# Side-chain edits in a minibinder against lumazine synthase

The site on 6,7-dimethyl-8-ribityllumazine synthase from Verminephrobacter eiseniae poses a problem of mixed chemistry. Leucine, isoleucine and phenylalanine side chains lie among amides, charged groups and accessible backbone, so a binder must cover nonpolar surface while accommodating polar groups that would otherwise bond to water.

The target sequence is: MFGADKGTADRLDGKKLHIGIVQARFNSGITNALAAACCAELLALGVQDKHIMQVQVPGALEIPVALQAMAERNHYDALIALGCIIRGQTYHFELVANESGAGVTRLALDYQIPIANAIITVENLEQAIARQSEKGADAARVAVEMANLLDALS

The starting binder, whose 65 residues present two helices to the site, is: GIQQQIAYTKAYLDELQALFVKYAAAAQASKSKEEKKDLYEKAEEVLQTANEQFKLLLELKALAQ

In silico complex, binder last:
């Protein structure tokens, strides 16, 4: 019985993966922490620093167009979206959260590329700070696992 | 001029980032409900100021073109 149960190490081996990251600058105190946790986890999973491309955009609504540009280059094994939307900073909270999330989902399907979505949507700053490290690291693990899964299915 | 204003705004954003990290870490470490609330309010004020300065930076860069 080979290949059926290879354990966590194979699913989370990032050594050969190219990863693209789009980070929103709005709420930079939170998104910098998301990015730090995400990049640290990618390196811990074996993704080479030279294979990580990181770009920044003004806000969460600009993330999908940057992801699309990266997907069109057909160079990345997975993409990662990093952003933070806090209720009360905009009275269009639901619109921003829904449109950014829908954009990310549509791109993943259209380009058949995994996109780990860590545009966190929170009710207040305390929630954002409490979640920033875990959500950043989770995004890295999702990106690596999904890249390896889709490669195995191809 | 505009280039000097851009440089000052970038430096201020770096200072605001450091201050945000300080208040956020202190808020998470505090065991007092009253102190946590005060530190989160200060962190929120810093974050709001940083967002305003980032918008100003974008406007200054547009004017410099």
């Amino acid at each position: 019985m080979f290949g059926a149960d290879k354990g966590t190490a194979d699913r989370l081996d990032g050594k050969k993966l190219h990863i693209g990251i789009v980070q929103a600058r709005f709420n930079s105190g939170i998104t910098n922490a998301l990015a730090a946790a995400c990049c640290a986890e990618l390196l811990a999973l074996g993704v080479q620093d030279k294979h990580i491309m990181q770009v920044q955009v003004p806000g969460a609504l600009e993330i999908p167009v940057a992801l699309q540009a990266m997907a069109e280059r057909n160079h990345y094994d997975a993409l990662i979206a990093l952003g933070c939307i806090i209720r009360g900073q905009t009275y269009h909270f639901e619109l921003v959260a829904n449109e950014s999330g829908a954009g990310v989902t549509r791109l993943a399907l259209d380009y058949q590329i995994p996109i780990a979505n860590a545009i966190i949507t929170v009710e207040n700053l305390e929630q954002a700070i409490a979640r920033q490290s875990e959500k950043g690291a989770d995004a890295a693990r999702v990106a690596v696992e999904m890249a390896n899964l889709l490669d195995a299915l191809s | 001029g505009i280039q000097q204003q851009i440089a000052y705004t970038k430096a201020y954003l770096d200072e605001l980032q450091a201050l945000f990290v300080k208040y956020a870490a202190a808020a998470q470490a505090s065991k007092s409900k009253e102190e946590k609330k005060d530190l989160y309010e200060k962190a929120e004020e810093v974050l709001q100021t940083a967002n305003e300065q980032f918008k100003l930076l974008l406007e200054l860069k547009a004017l410099a073109q």

All structures and outcomes here are computed, and statements about binding describe the predicted quality of the interface without support from experiment. Each variant is compared with its parent, the best design up to that point, and its edits are carried forward only if it becomes the new parent.

(1) E44I with L47T, both in helix 2, makes the design far less likely to bind, by the model. In the parent, L47 rests against target N27 and E44 grazes target L125. The variant cannot be placed reliably on the target. Two β-branched side chains may strain the helix, but their effects are not separated.

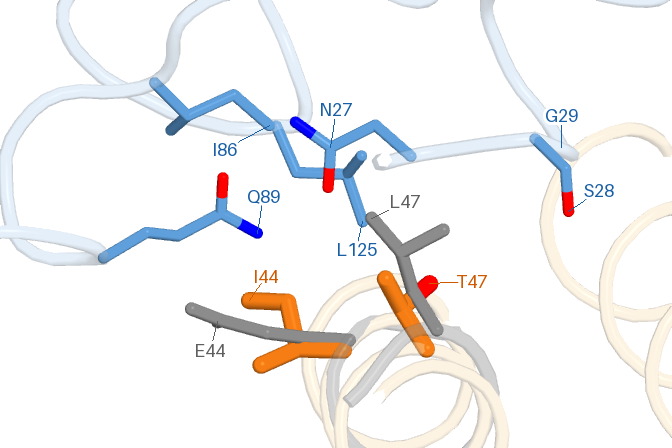
L47T and E44I are overlaid on the parent's pose near target N27 and L125, with old side chains gray, new ones orange and target residues blue. Throughout, dashed lines are the polar contacts of just the one model drawn; the description keeps to bonds found in a majority of the models.

(2) Q28E in helix 1 and E44K in helix 2 are together predicted to destabilize the complex greatly. The parent's Q28 lies against target I129, and E44 only skims target L125. Both edits alter charge beside nonpolar surface, though the variant's placement is too uncertain to show whether that is the cause.

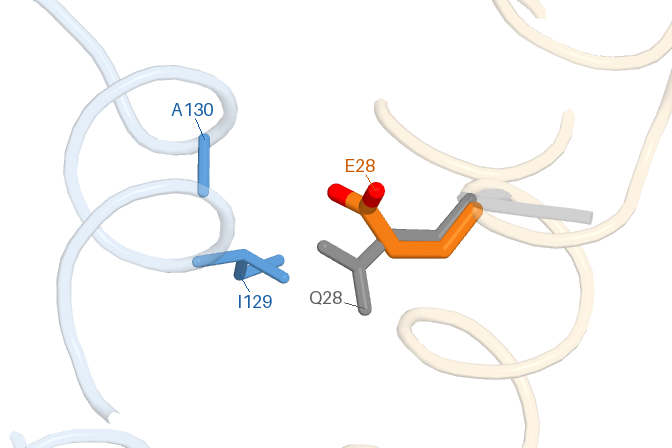
Q28E is overlaid on the parent's pose beside target I129 and A130.

(3) Pairing Q28T with L47S leaves the design much less likely to bind, by the model. No dependable arrangement emerges. The shorter replacements may fail to reach target I129 and N27, which the parent's Q28 and L47 respectively touch.

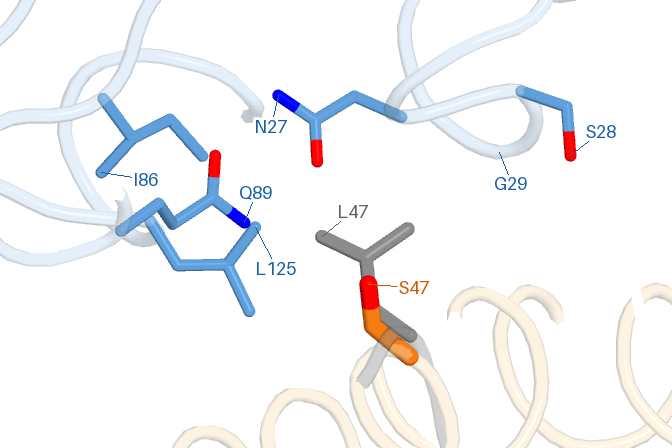
L47S is shown on the parent's pose near target N27, G29 and L125.

(4) The single edit A24Y, in helix 1, is predicted to destabilize the complex severely. The alanine methyl group sits against target I129, whereas the tyrosine variant has no well-defined position on the target. The likely explanation is that this spot lacks room for an aromatic ring.

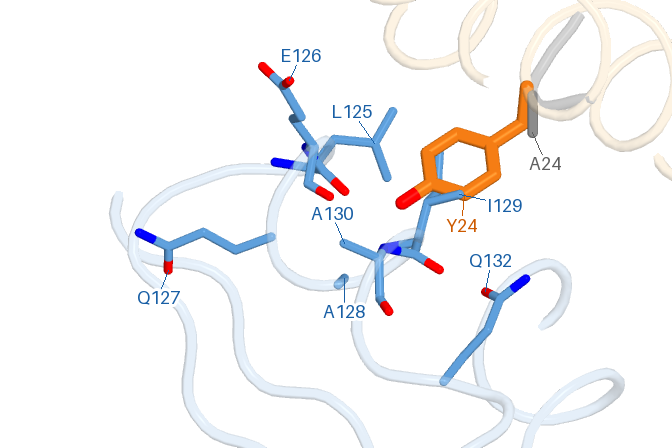
A24Y is superimposed on the parent's pose beside target E126, I129 and A130.

(5) With Q28W in helix 1 and A43M in helix 2, binding is far less likely, by the model. The parent's Q28 contacts target I129, and A43 just reaches target L125. Added bulk could crowd this patch, but no reliable complex is available to confirm it.

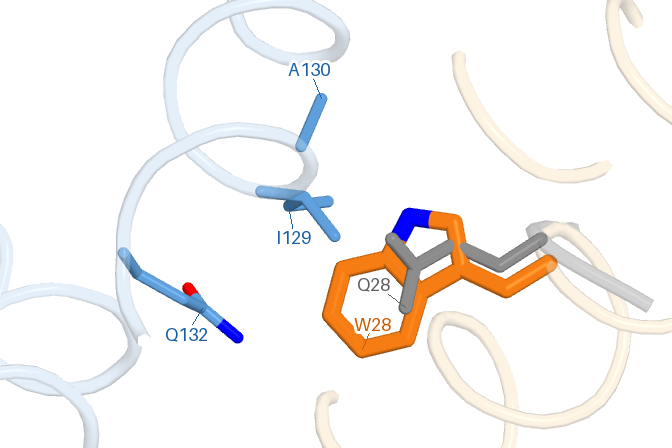
Q28W is overlaid on the parent's pose near target I129, A130 and Q132.

(6) N51D, in helix 2, is predicted to stabilize the complex, and this variant becomes the parent. Aspartate keeps the packing against target F26 but gives up the asparagine's hydrogen bonds to the side chain and backbone of target N27. Binder F54 meanwhile gains contact with target S28. That contact, or a negative charge in the vicinity of target R25, may outweigh the lost bonds.

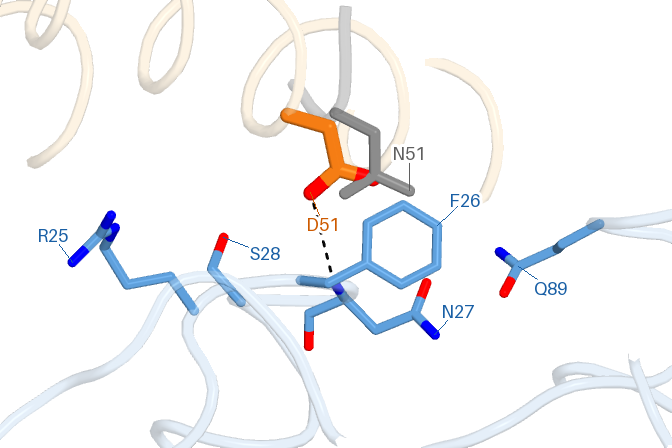
N51D is shown with target R25, F26, N27 and S28.

(7) A50N and D51F, neighbours in helix 2, bring a large predicted destabilization. The parent's A50 brushes target S28 and D51 lies against target F26, while the variant's contacts are unresolved. Phenylalanine may be too bulky for this partly polar loop, although A50N could also be responsible.

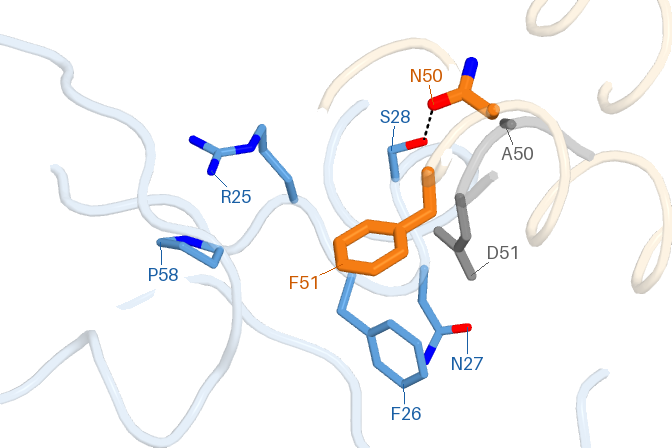
D51F and A50N are shown near target F26, N27 and S28.

(8) The helix 2 edits Y40H and A50Y make binding much less likely, by the model. The parent's Y40 covers target E126 and I129, and A50 scarcely meets target S28. A smaller ring at 40 could lose packing and a large one at 50 could clash, but the variant yields no trustworthy structure to distinguish these.

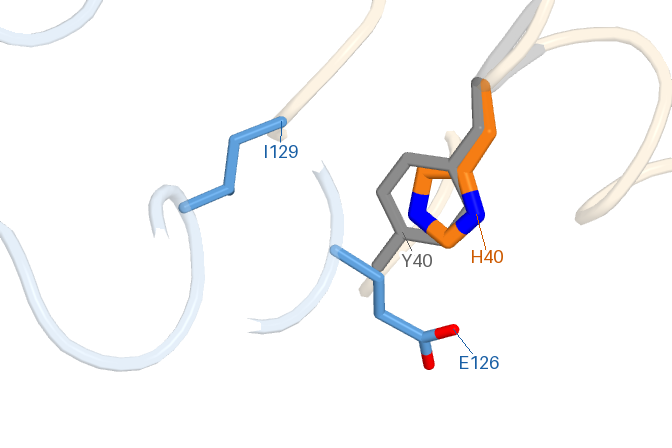
Y40H is placed on the parent's pose beside target E126 and I129.

(9) L47N with A50Q leaves predicted stability about the same, and the parent is retained. Binder N47 replaces leucine's packing with hydrogen bonds to target N27 and the backbone of target G29. Binder Q50 and Q17 also bond to that backbone, and E44 settles against target L125. The new bonds may only repay the cost of stripping water from polar groups.

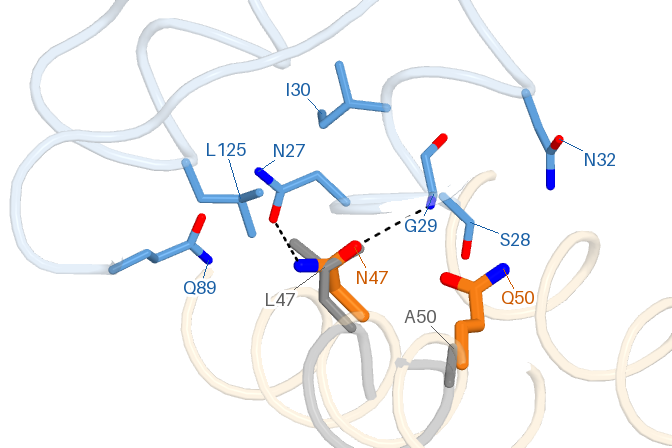
L47N and A50Q are shown with target N27, S28 and G29.

(10) F20L in helix 1, combined with A43W, is predicted to destabilize the complex sharply. The parent's F20 spans target G29, I30, L125 and I129, with A43 at the edge of target L125. The variant finds no convincing fit. Leucine may underfill the patch, tryptophan may crowd it, or both.

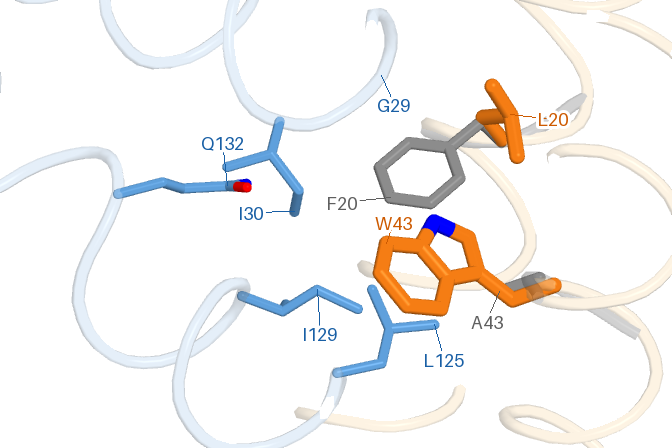
F20L and A43W are overlaid on the parent's pose near target G29, I30, L125 and I129.

(11) A variant carrying Q28M and L47N is less likely to bind, by the model. Methionine keeps the glutamine's contact with target I129. Binder N47 still touches target N27 and adds hydrogen bonds to it and to the backbone of target S28 and G29. These contacts do not explain the decline.

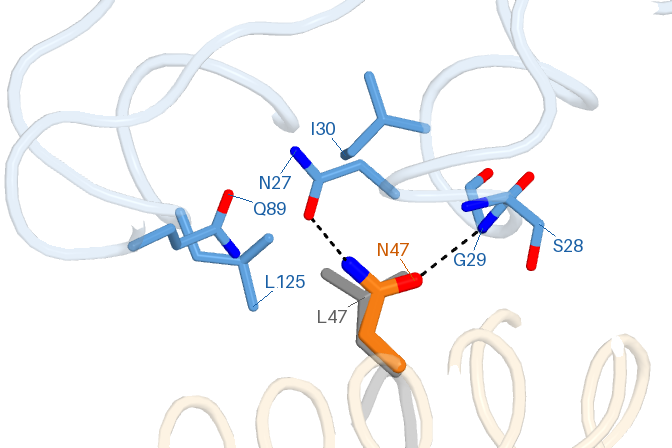
L47N is shown beside target N27, S28 and G29.

(12) L58Q alone, late in helix 2, makes the design far less likely to bind, by the model. The leucine has only glancing contact with target R25, and the variant cannot be positioned with confidence. So slight a contact does not account for so large an effect.

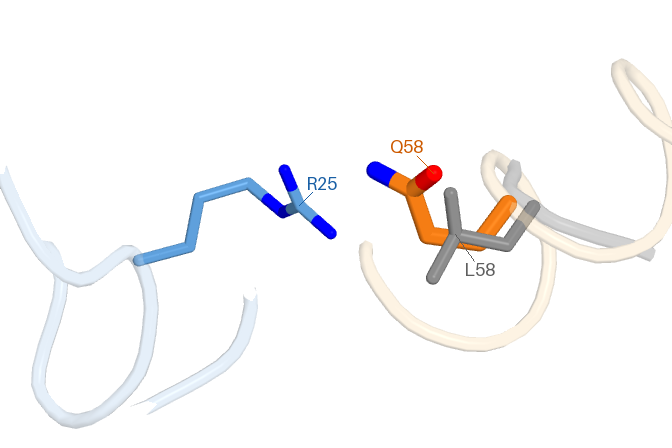
L58Q is superimposed on the parent's pose next to target R25.

(13) A50Q with F54N, both in helix 2, is predicted to stabilize the complex greatly, giving a new parent. Where alanine hardly reached target S28, Q50 hydrogen-bonds to the backbone of target G29, as binder Q17 now does too. Binder N54 keeps the phenylalanine's contact with target R25 and replaces its packing on target S28 with a hydrogen bond. Amides plausibly suit this polar stretch, but neither edit is tested alone.

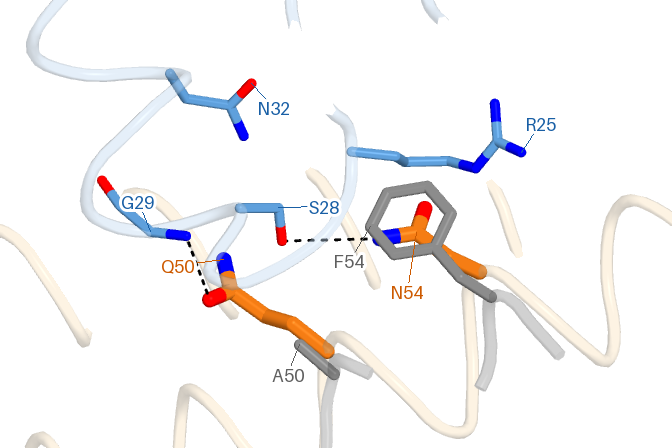
F54N and A50Q are shown with target R25, S28, G29 and N32.

(14) L47Y causes a large predicted destabilization. The parent's leucine touches target N27, G29 and L125. Tyrosine keeps these contacts, reaches target I30 and hydrogen-bonds to target N27. However, binder Q17 loses its bond to target N32, and binder Q50 its bond to the target G29 backbone, suggesting that the ring displaces neighbouring interactions.

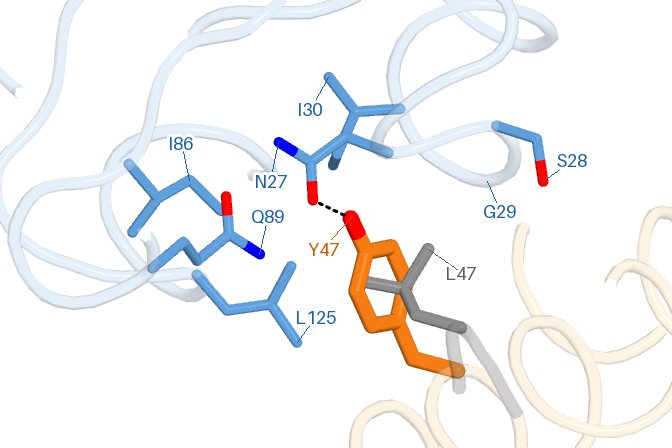
L47Y is shown among target N27, G29, I30 and L125.

(15) With D51E, the design is about as likely to bind as before, by the model, and the edit is not kept. Both acids lie against target F26, so the extra methylene appears to add little.

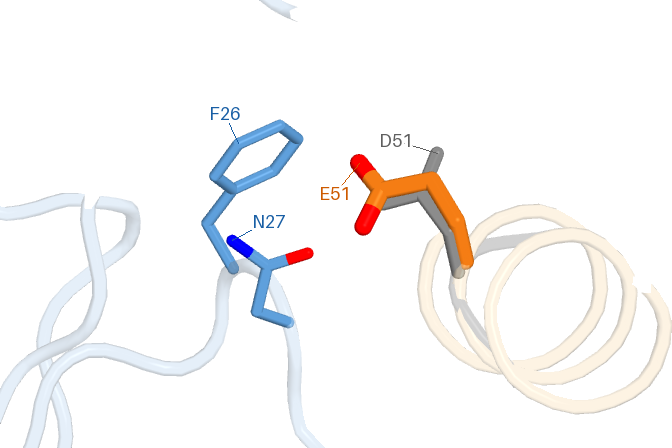
D51E is shown beside target F26 and N27.

(16) F20N and Q50L together make binding far less likely, by the model. Binder position 20 trades its broad nonpolar contact for a hydrogen bond to the target G29 backbone, while position 50 trades its bond there for packing. Binder Q28 and Y40 gain target A130 and binder A43 gains target I129, but binder Q17 leaves target N32 and binder A24 leaves target I129. The interface seems to shift without recovering what it loses.

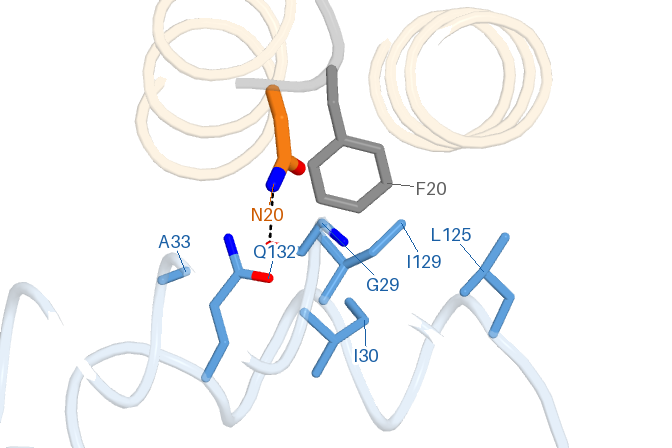
F20N is shown with target G29, I30, L125 and I129.

(17) D51N with L58Q is predicted to stabilize the complex, and both edits pass into the parent. The restored N51 stays against target F26 and regains its hydrogen bonds to target N27. Binder Q58 contacts target R25, as the parent's leucine does. Since aspartate is preferred in variant 6 and L58Q fares badly in variant 12, these edits probably depend on each other or on the binder's Q50 and N54.

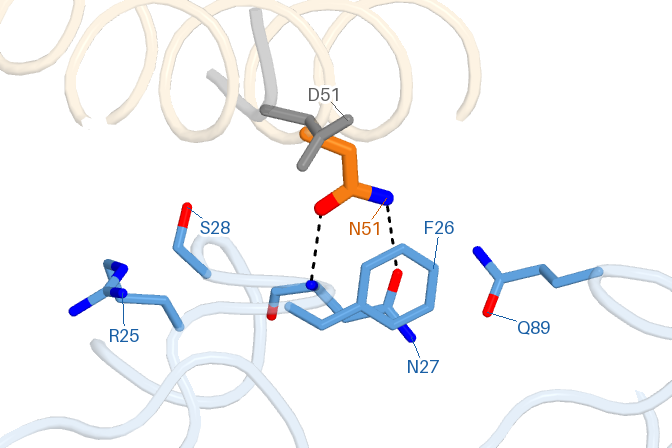
D51N is shown near target R25, F26, N27 and S28.

(18) Combining L47D and Q50L is predicted to destabilize the complex. Aspartate keeps contact with target N27 and exchanges leucine's packing on target G29 for a backbone hydrogen bond. Binder L50 loses the glutamine's bond to that backbone, and binder N51 loses its bond to the target N27 side chain. Those losses, or partial burial of a charge, may be the cause.

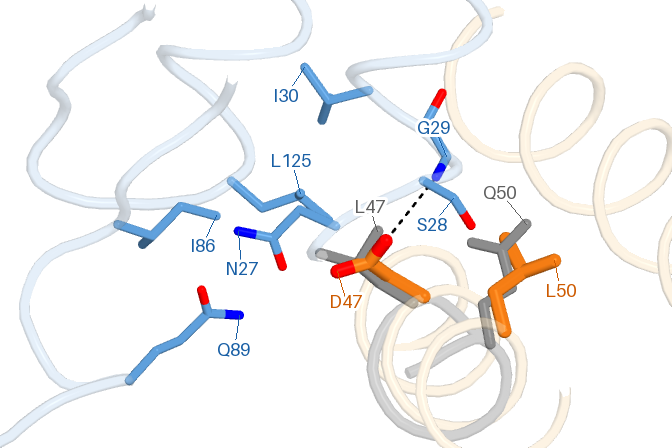
L47D and Q50L are shown with target N27, S28 and G29.

(19) Q17N in helix 1 and N54Q in helix 2 leave predicted stability essentially unchanged, so the parent stands. The shorter N17 keeps a hydrogen bond to target N32 but loses the packing there and the bond to target G29. Binder Q54 rests on target R25 instead of bonding to target S28, and binder L47 loses contact with target G29. The contacts do not show why these losses are tolerated.

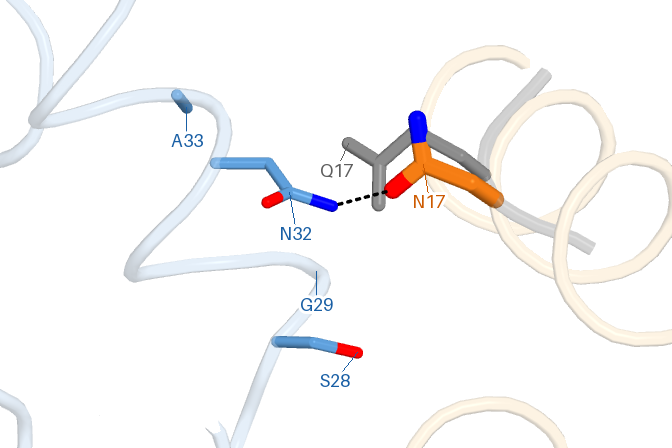
Q17N is shown beside target G29, N32 and A33.

The best design is variant 17, which differs from the start by A50Q, F54N and L58Q. It is far more likely to bind than the start, by the model, and its interface is predicted with confidence.

Its sequence is: GIQQQIAYTKAYLDELQALFVKYAAAAQASKSKEEKKDLYEKAEEVLQTQNEQNKLLQELKALAQ

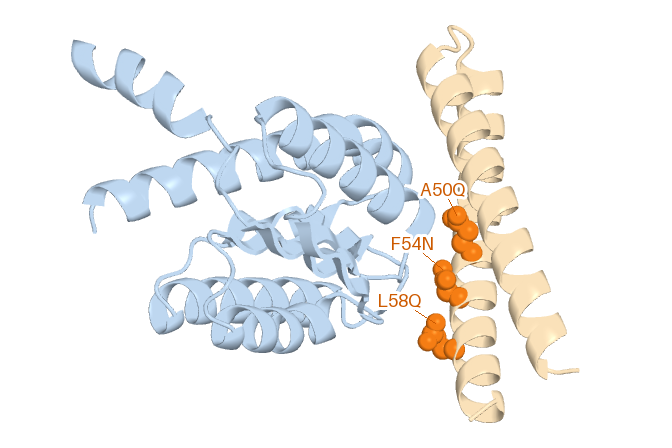
The whole final complex is shown with the target pale blue, the binder pale orange and the side chains changed by A50Q, F54N and L58Q as orange spheres.

The predictions favor a binder with closely fitted nonpolar packing next to a set of amides. An aromatic F20 covers target G29, I30, L125 and I129. A small A24, together with Q28 and Y40, surrounds target I129, while E44 meets target L125 and a medium-sized L47 lies over target N27 and G29. Single edits support the size limits at 24 and 47, whereas the evidence for the other packing positions comes from paired edits.

On the polar side, the favored binder bonds Q17 to target N32 and G29, Q50 to the target G29 backbone, N51 to target N27 and N54 to target S28, with Q58 against target R25. This side allows some latitude. Amide length can change at 17 and 54 together, position 51 accepts asparagine or an acid against target F26, and glutamine at 58 is favored only in the company of Q50, N51 and N54.

The predictions argue against large rings at binder positions 24 and 47, and they disfavor the combinations that replace F20, Q28, Y40 or E44, enlarge A43, or put leucine at 50. They also give no reason to seek extra hydrogen bonds at 47, since no variant that forms them improves on its parent.